Researcher: The target is a PR-1-like protein from Rhizodiscina lignyota: MALLFSTLVVAVPTETRPEMAKRTTGPSCADSSDIKDVITNVHNAHRVYHQAGDVTWNDTLASFAQNWVNKCVFQHSGGPYGENLYAVMPGPTNDWPSATKDGLDAWVYEVKDYSYDSPGFSETTGHYTQYVWKASHQVGCAWNTVDCSGQAIFLCEYWPVGNVEGEYQDNVLPPK

The starting design is a 64-residue minibinder: MEERREARRAFAAQVAESFAEQIRRGRYSEGEARAIMRQLEDFMEEVDSSDPDTPLPIKLPLRR

The two are predicted to dock like this:
């Protein structure tokens, strides 16, 4: 049964196969209703808790995020939007809604370090403050859909931009 | 395993370059920049010591 051994050999490889590389590419968030729902619903559960209105999905923001993450660099874009950036290595191989929630949770959990009596930017809270920024009303996000050498990069763009110096007290509110 | 460990080290190098670039752009106070560099040191230690199949996350906030 040479054919069965051939299929077993194909099924046993632990070397660099295209399937292994493709397992680290994310879905198109804009084309995945379940992932869009995770992004907006998880944001909005926390935003309501922090006295902010809902964000809604914006395809222009998502397209901007998609183009940027497909460059495969862990950097902020320099564009005109608010941004939250996350990467993980190795990237997930499946269950992208859960991986998306992990990124969202990593950002908002920074609330544990934020003091409403001392509003402002910190390297340990800057994702939380953008996440709940009251004046931001639109969001669009992307995972890389090309192989980034096994990493997965997640980026959300926000409009209007948050994390503006001097505006934290009015835009980052305590839980109600 | 060894190929994935090498890919993880390449990722870590890219992360280090990204941290340095954001600091160079003046996006952080001196104290914030020092804290971010300590975060990078801790991340690099985890790169070397963890199982390369364990997901290793990183994030960097944007000051406007």
């Amino acid at each position: 049964m040479a054919l069965l051994f051939s299929t077993l050999v194909v099924a046993v490889p632990t070397e660099t196969r295209p399937e292994m590389a493709k397992r680290t590419t994310g879905p198109s968030c804009a084309d995945s209703s379940d992932i869009k729902d995770v992004i907006t619903n998880v944001h909005n559960a926390h935003r309501v808790y922090h006295q902010a209105g809902d964000v809604t999905w914006n395809d222009t923001l998502a397209s901007f995020a998609q183009n940027w993450v497909n460059k495969c660099v862990f950097q902020h874009s320099g564009g005109p939007y608010g941004e939250n950036l996350y990467a993980v290595m190795p990237g997930p191989t499946n269950d992208w809604p859960s991986a998306t929630k992990d990124g969202l949770d990593a950002w908002v959990y920074e609330v544990k370090d934020y003091s409403y009596d001392s509003p402002g930017f910190s390297e340990t809270t800057g994702h939380y403050t953008q996440y709940v920024w009251k004046a931001s009303h639109q969001v669009g996000c992307a995972w890389n859909t090309v192989d980034c050498s096994g990493q997965a990069i997640f980026l959300c763009e926000y409009w209007p931009v948050g994390n503006v110096e001097g505006e934290y007290q009015d835009n980052v509110l305590p839980p109600k | 395993m060894e190929e994935r460990r090498e890919a993880r080290r390449a990722f870590a190098a890219q992360v280090a370059e990204s941290f340095a670039e954001q600091i160079r752009r003046g996006r952080y106070s001196e104290g914030e920049a020092r804290a971010i560099m300590r975060q990078l040191e801790d991340f690099m230690e985890e790169v070397d010591s963890s199982d390369p199949d364990t997901p290793l996350p990183i994030k960097l906030p944007l000051r406007r």

Where does it sit?

Modeller: Its strand pairs with target A87 and M89, its helices reach target F74 and E123, and its tail runs past target H76 and H127. All structures and binding effects here are computed, not measured.

Researcher: What about the binder loop substitutions D to I at position 53 and P to W at position 61?

Modeller: The modelled interface deteriorates sharply. Position 53 grazes target P90 either way. W61 keeps proline's contacts with target F121, G126 and H127 but loses E123, and its bulk may disturb neighbouring packing.

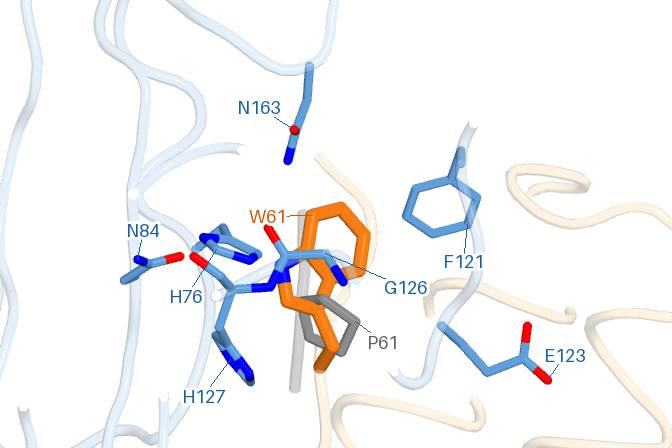
P to W at position 61, old side chain gray and new orange, with target residues including F121 and H127 in blue. Each close-up shows one of several predicted models, with close polar atoms joined by dashes; the text goes by what most predictions agree on, which may be fewer bonds.

Researcher: Q to Y at position 14, in the first helix, with L to N at position 60, in the tail?

Modeller: This mutant is far less likely to bind, by the model. Q14 touched target C72 and V73, and L60 lay against target F74. No reliable pose emerges to show what replaces those contacts.

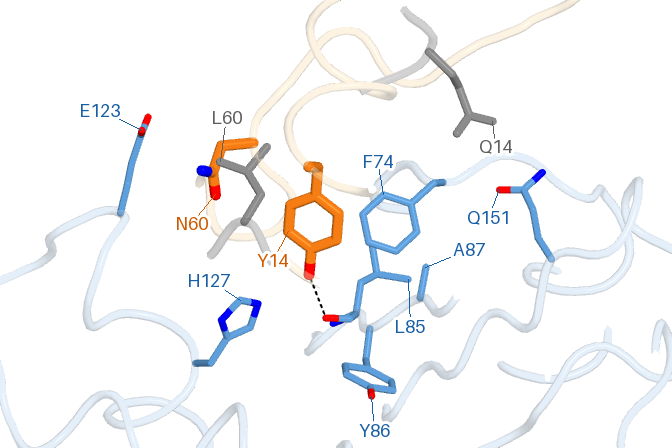
Q to Y at position 14 and L to N at position 60, with target F74, L85 and H127.

Researcher: Q to N at position 14 and D to N at position 53?

Modeller: The modelled interface improves greatly, making this the current lead. The shorter N14 gives up target C72 and V73, while N53 still grazes P90. Elsewhere, binder F11 gains target V88, and binder K59 gains target W107 and a hydrogen bond to A106. The benefit may be indirect, and neither substitution can be credited alone.

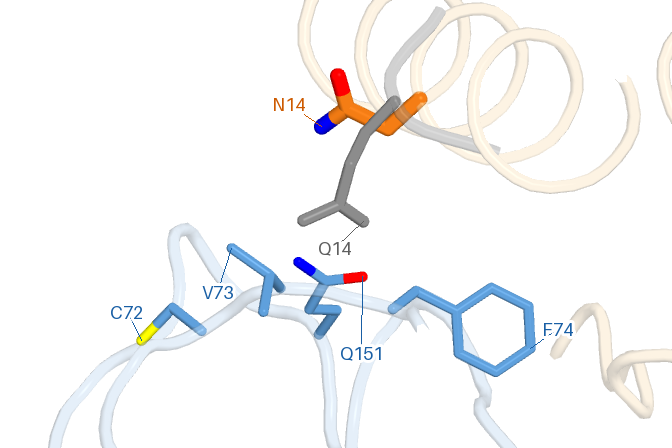
Q to N at position 14, with target C72 and V73.

Researcher: F to Y at position 11, in the first helix, and I to V at position 58, in the strand?

Modeller: Binding becomes less likely, by the model. Y11 exchanges packing against target A87 for a hydrogen bond to its backbone. V58 keeps isoleucine's partners, target F74 and A87, but binder V15 loses F74. Thinner hydrophobic packing may be responsible.

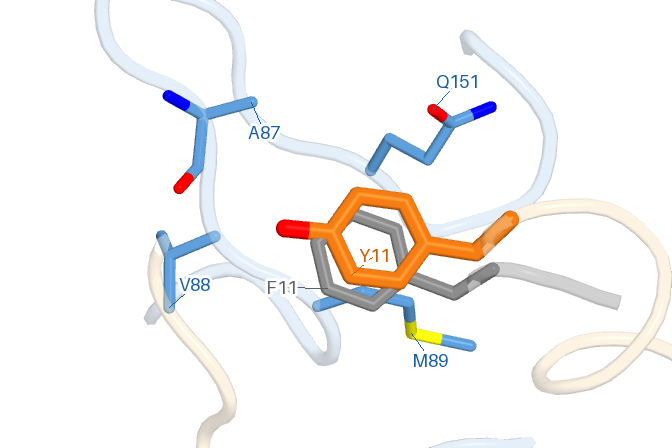
F to Y at position 11, with target A87 and M89.

Researcher: A to I at position 7, in the first helix, and Y to A at position 28, between the helices?

Modeller: The modelled interface deteriorates greatly. I7 packs against target M89, which alanine only brushed, but removing the Y28 ring sacrifices its contact with target F121, and the pose shifts.

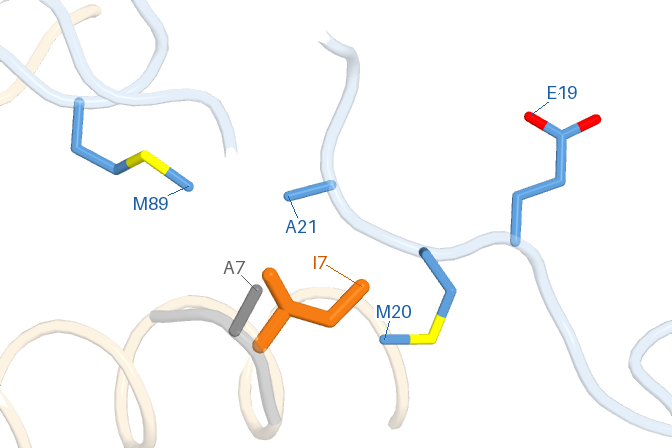
A to I at position 7, with target M20 and M89.

Researcher: E to A at position 3, in the first helix, and L to Y at position 60?

Modeller: By the model, this mutant is much less likely to bind. A3 loses a faint contact with target M20, while Y60 retains leucine's partners, including target F74, H76 and L85. Binder E32 leaves target E123, but the contacts hardly explain so large a drop.

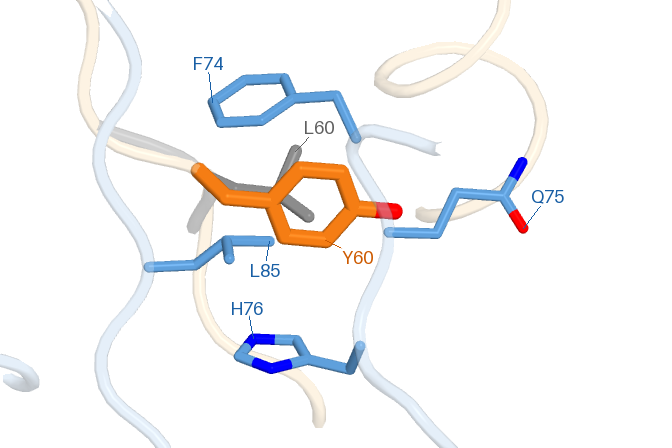
L to Y at position 60, with target F74, H76 and L85.

Researcher: In the second helix, E to K at position 32 and I to V at position 36?

Modeller: The modelled interface deteriorates. Lysine removes a like-charge pairing with target E123 but scarcely reaches it, while V36 still touches it. Binder Y28 loses target F121, so lost packing may outweigh the electrostatic relief.

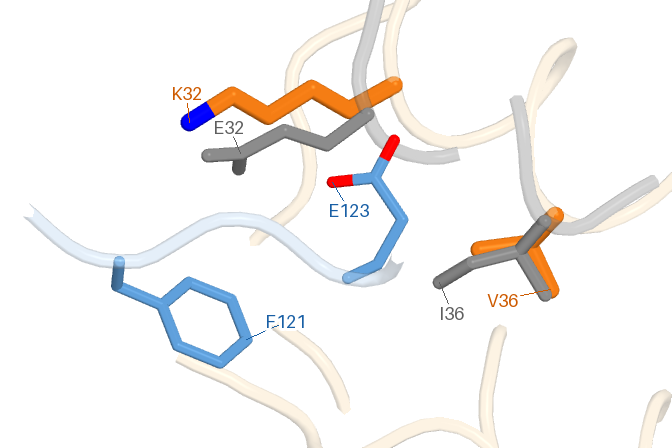
E to K at position 32 and I to V at position 36, with target F121 and E123.

Researcher: In the tail, L to K at position 62 and R to L at position 63?

Modeller: This mutant is more likely to bind, by the model, and becomes the current lead. K62 keeps leucine's contacts with target G126 and H127 and adds hydrogen bonds to N84 and the backbone of E83, whose acidity may suit lysine. L63 rests against target H76, which arginine only skimmed.

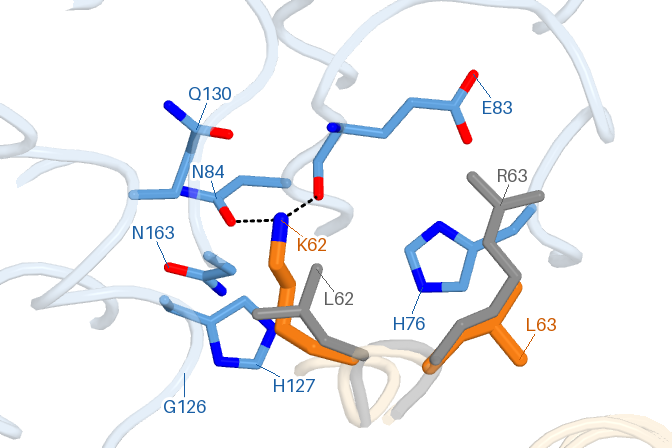
L to K at position 62 and R to L at position 63, with target H76, E83 and N84.

Researcher: E to R at position 32, with P to M at position 55, just before the strand?

Modeller: The modelled interface deteriorates. R32 ends the like-charge pairing and hydrogen-bonds to the backbone of target F121. M55 packs against target V88, P90 and P92, where proline made little contact. However, binder Y28 and R64 lose F121, perhaps displaced by the new arginine.

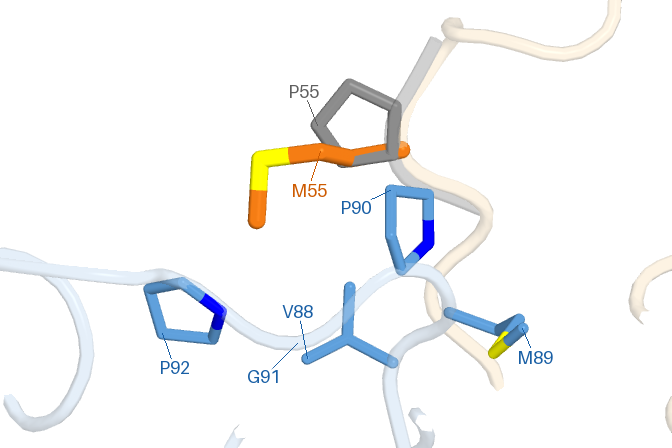
P to M at position 55, with target V88, P90 and P92.

Researcher: N to D at position 53 and L to D at position 60?

Modeller: The model makes binding far less likely. Position 53 remains peripheral. D60 adds hydrogen bonds to target H76 and H127, but placing a charge where leucine met hydrophobic F74 and L85 probably costs more in lost hydration than they repay.

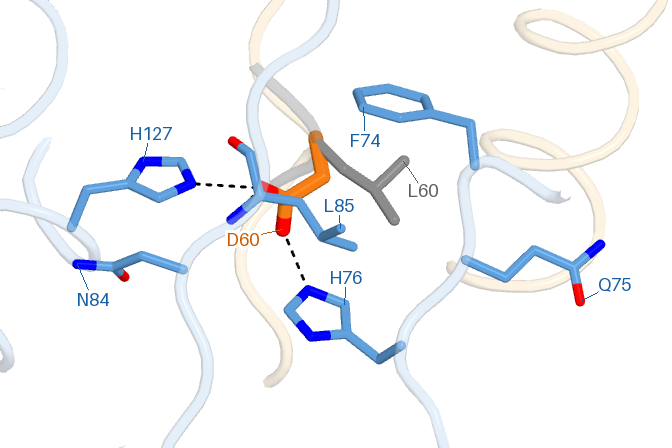
L to D at position 60, with target F74, H76, L85 and H127.

Researcher: S to G at position 18, in the first helix, and K to L at position 62?

Modeller: The modelled interface is essentially unchanged, so the current lead stays. G18 loses serine's hydrogen bond to target F74, and L62 loses those to E83 and N84. New bonds from binder N14 to target C72, F74 and Q151 may compensate.

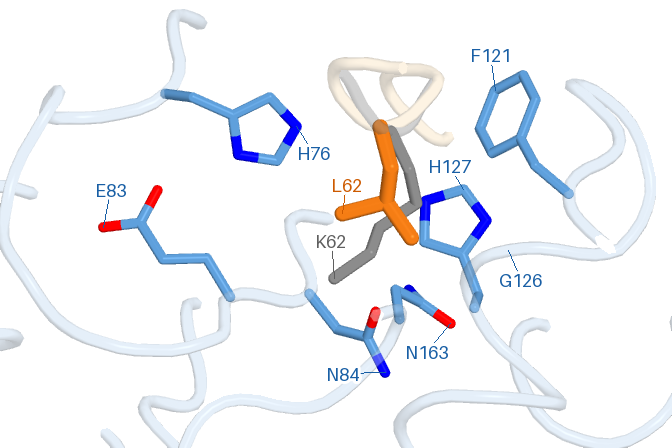
K to L at position 62, with target E83, N84 and H127.

Researcher: S to W at position 18, with K to W at position 59, in the strand?

Modeller: Binding is much less likely, by the model, and the pose is uncertain. S18 sat against target F74, and K59 formed a salt bridge with target E110. Tryptophan cannot supply that charge and may be too large at either site.

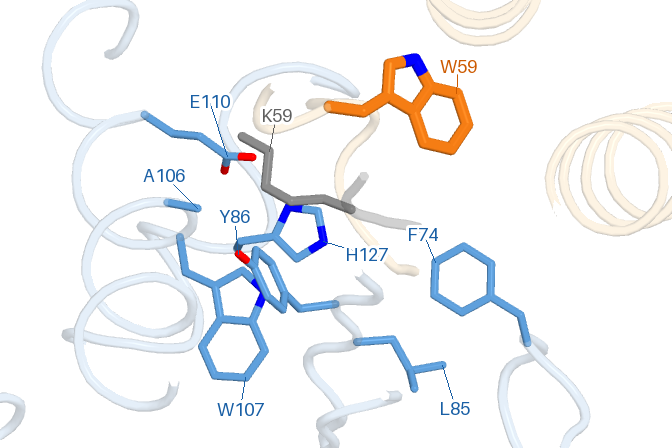
K to W at position 59, overlaid on the earlier design's pose, with target W107 and E110.

Researcher: E to Y at position 3 and N to E at position 53?

Modeller: The modelled interface holds level, and neither substitution is kept. Y3 makes fuller contact with target M20, while E53, like asparagine, grazes P90. Both positions seem marginal.

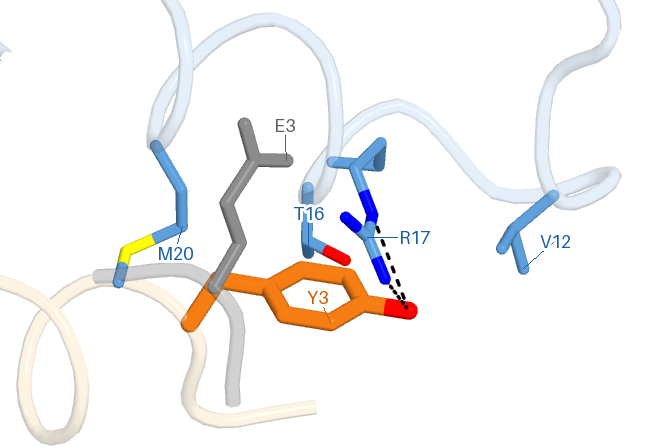
E to Y at position 3, with target M20.

Researcher: F to Q at position 11 and L to W at position 63?

Modeller: The modelled interface deteriorates severely, leaving no dependable pose. F11 covered target A87, M89 and Q151, a partly hydrophobic patch that polar glutamine may suit poorly. W63, replacing the leucine against target H76, could also contribute.

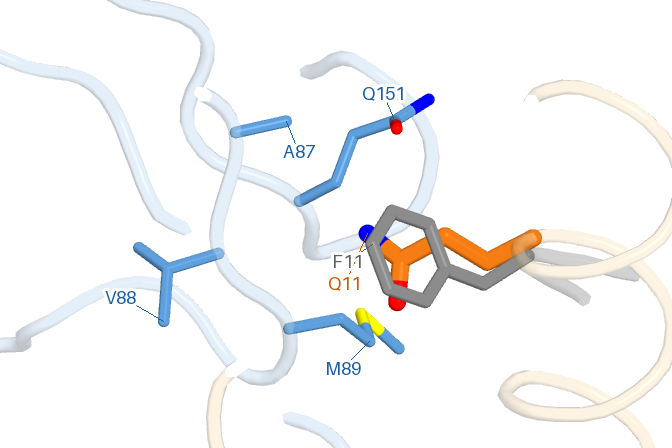
F to Q at position 11, overlaid on the earlier design's pose, with target A87 and M89.

Researcher: F to M at position 11 and I to F at position 58?

Modeller: This mutant is far less likely to bind, by the model, and cannot be placed reliably. Hydrophobicity alone seems insufficient: methionine lacks the flat ring that met target M89, and phenylalanine may crowd isoleucine's space by target F74 and A87.

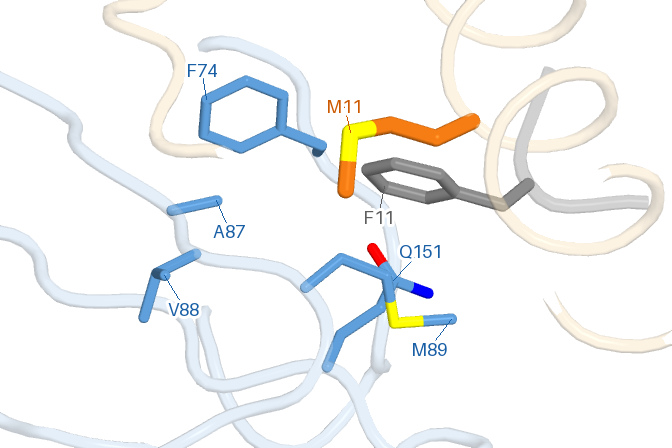
F to M at position 11, with target F74, A87 and M89.

Researcher: S to I at position 18, with Q to H at position 39, in the second helix?

Modeller: The modelled interface deteriorates markedly. I18 touches target Q75 but loses serine's packing and hydrogen bond with F74, and binder R25 loses its bond to target H76. H39 gives up only faint contacts with target E123 and T124, so bulk at position 18 is a plausible cause.

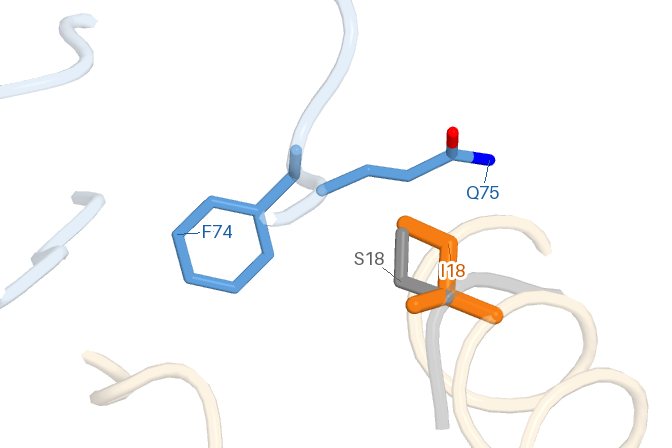
S to I at position 18, with target F74 and Q75.

Researcher: In the first helix, R to F at position 4 and Q to G at position 22?

Modeller: By the model, binding is far less likely, with no trustworthy pose. R4 only brushed the target around M20 and P90, as Q22 did at H76, so contacts explain little. Glycine might destabilize the helix.

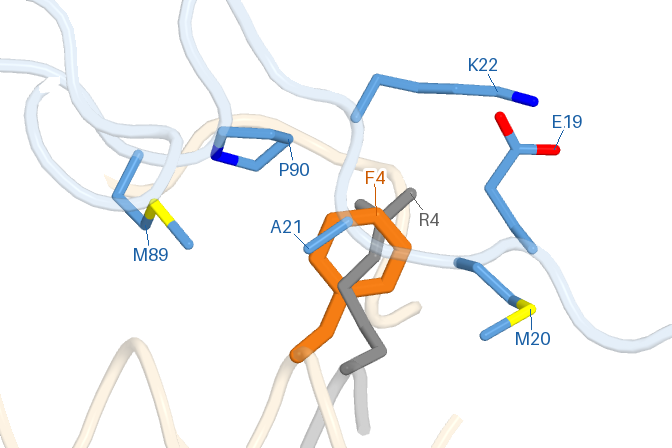
R to F at position 4, overlaid on the earlier design's pose, with target M20 and P90.

Researcher: F to H at position 11 and L to F at position 63?

Modeller: The modelled interface deteriorates steeply, and the binder's placement is unresolved. Histidine's smaller, more polar ring may replace phenylalanine poorly against target A87 and M89, though F63 could also fit badly where leucine met target H76.

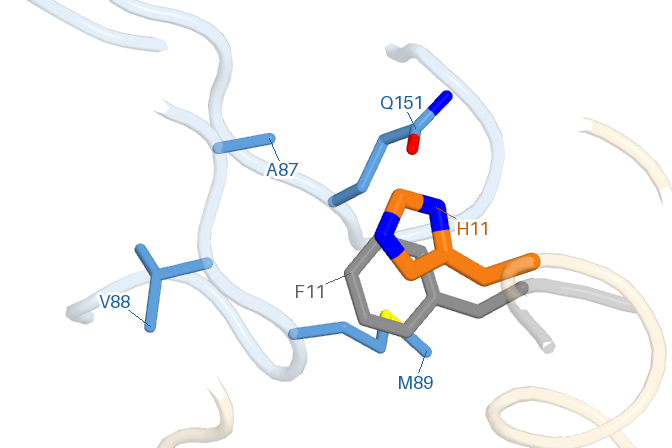
F to H at position 11, with target A87, M89 and Q151.

Researcher: M to S at position 1, the amino terminus, and P to T at position 57, in the strand?

Modeller: The modelled interface improves, and this becomes the current lead. Position 1 has no stable target contact either way. T57 keeps proline's contacts with target Y86 and V88, while binder I58 loses its packing against target A87. Contacts do not explain the gain, though threonine generally suits strands better than proline.

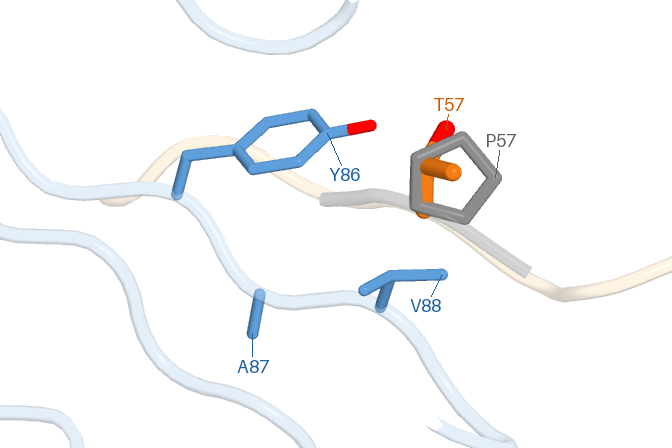
P to T at position 57, with target Y86 and V88.

Researcher: Which design is best overall?

Modeller: That mutant, carrying S1, N14, N53, T57, K62 and L63. It has a confidently predicted interface and is far more likely to bind than the start, by the model. Its sequence is: SEERREARRAFAANVAESFAEQIRRGRYSEGEARAIMRQLEDFMEEVDSSDPNTPLTIKLPKLR

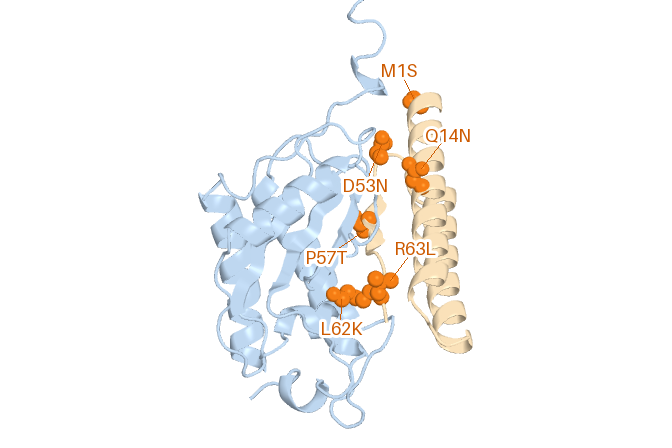
The final complex, target pale blue and binder pale orange, with side chains that differ from the start as orange spheres.

Researcher: What does this target want from a binder?

Modeller: The predictions favor backbone pairing with target L85, A87 and M89, supported by closely fitting hydrophobic side chains: binder F11 against target M89, and binder I58 and L60 against target F74. They favor threonine at position 57, lysine at 59 for target E110, a small residue at 18, and an aromatic at 28 for target F121. In the tail, K62 with L63 is favored, though leucine at 62 appears tolerable.

They disfavor polar or aromatic replacements for L60, replacing F11, bulk at 18, and positive residues at 32 that come at the expense of Y28's packing. Because substitutions come in pairs, these single-position preferences remain inferences.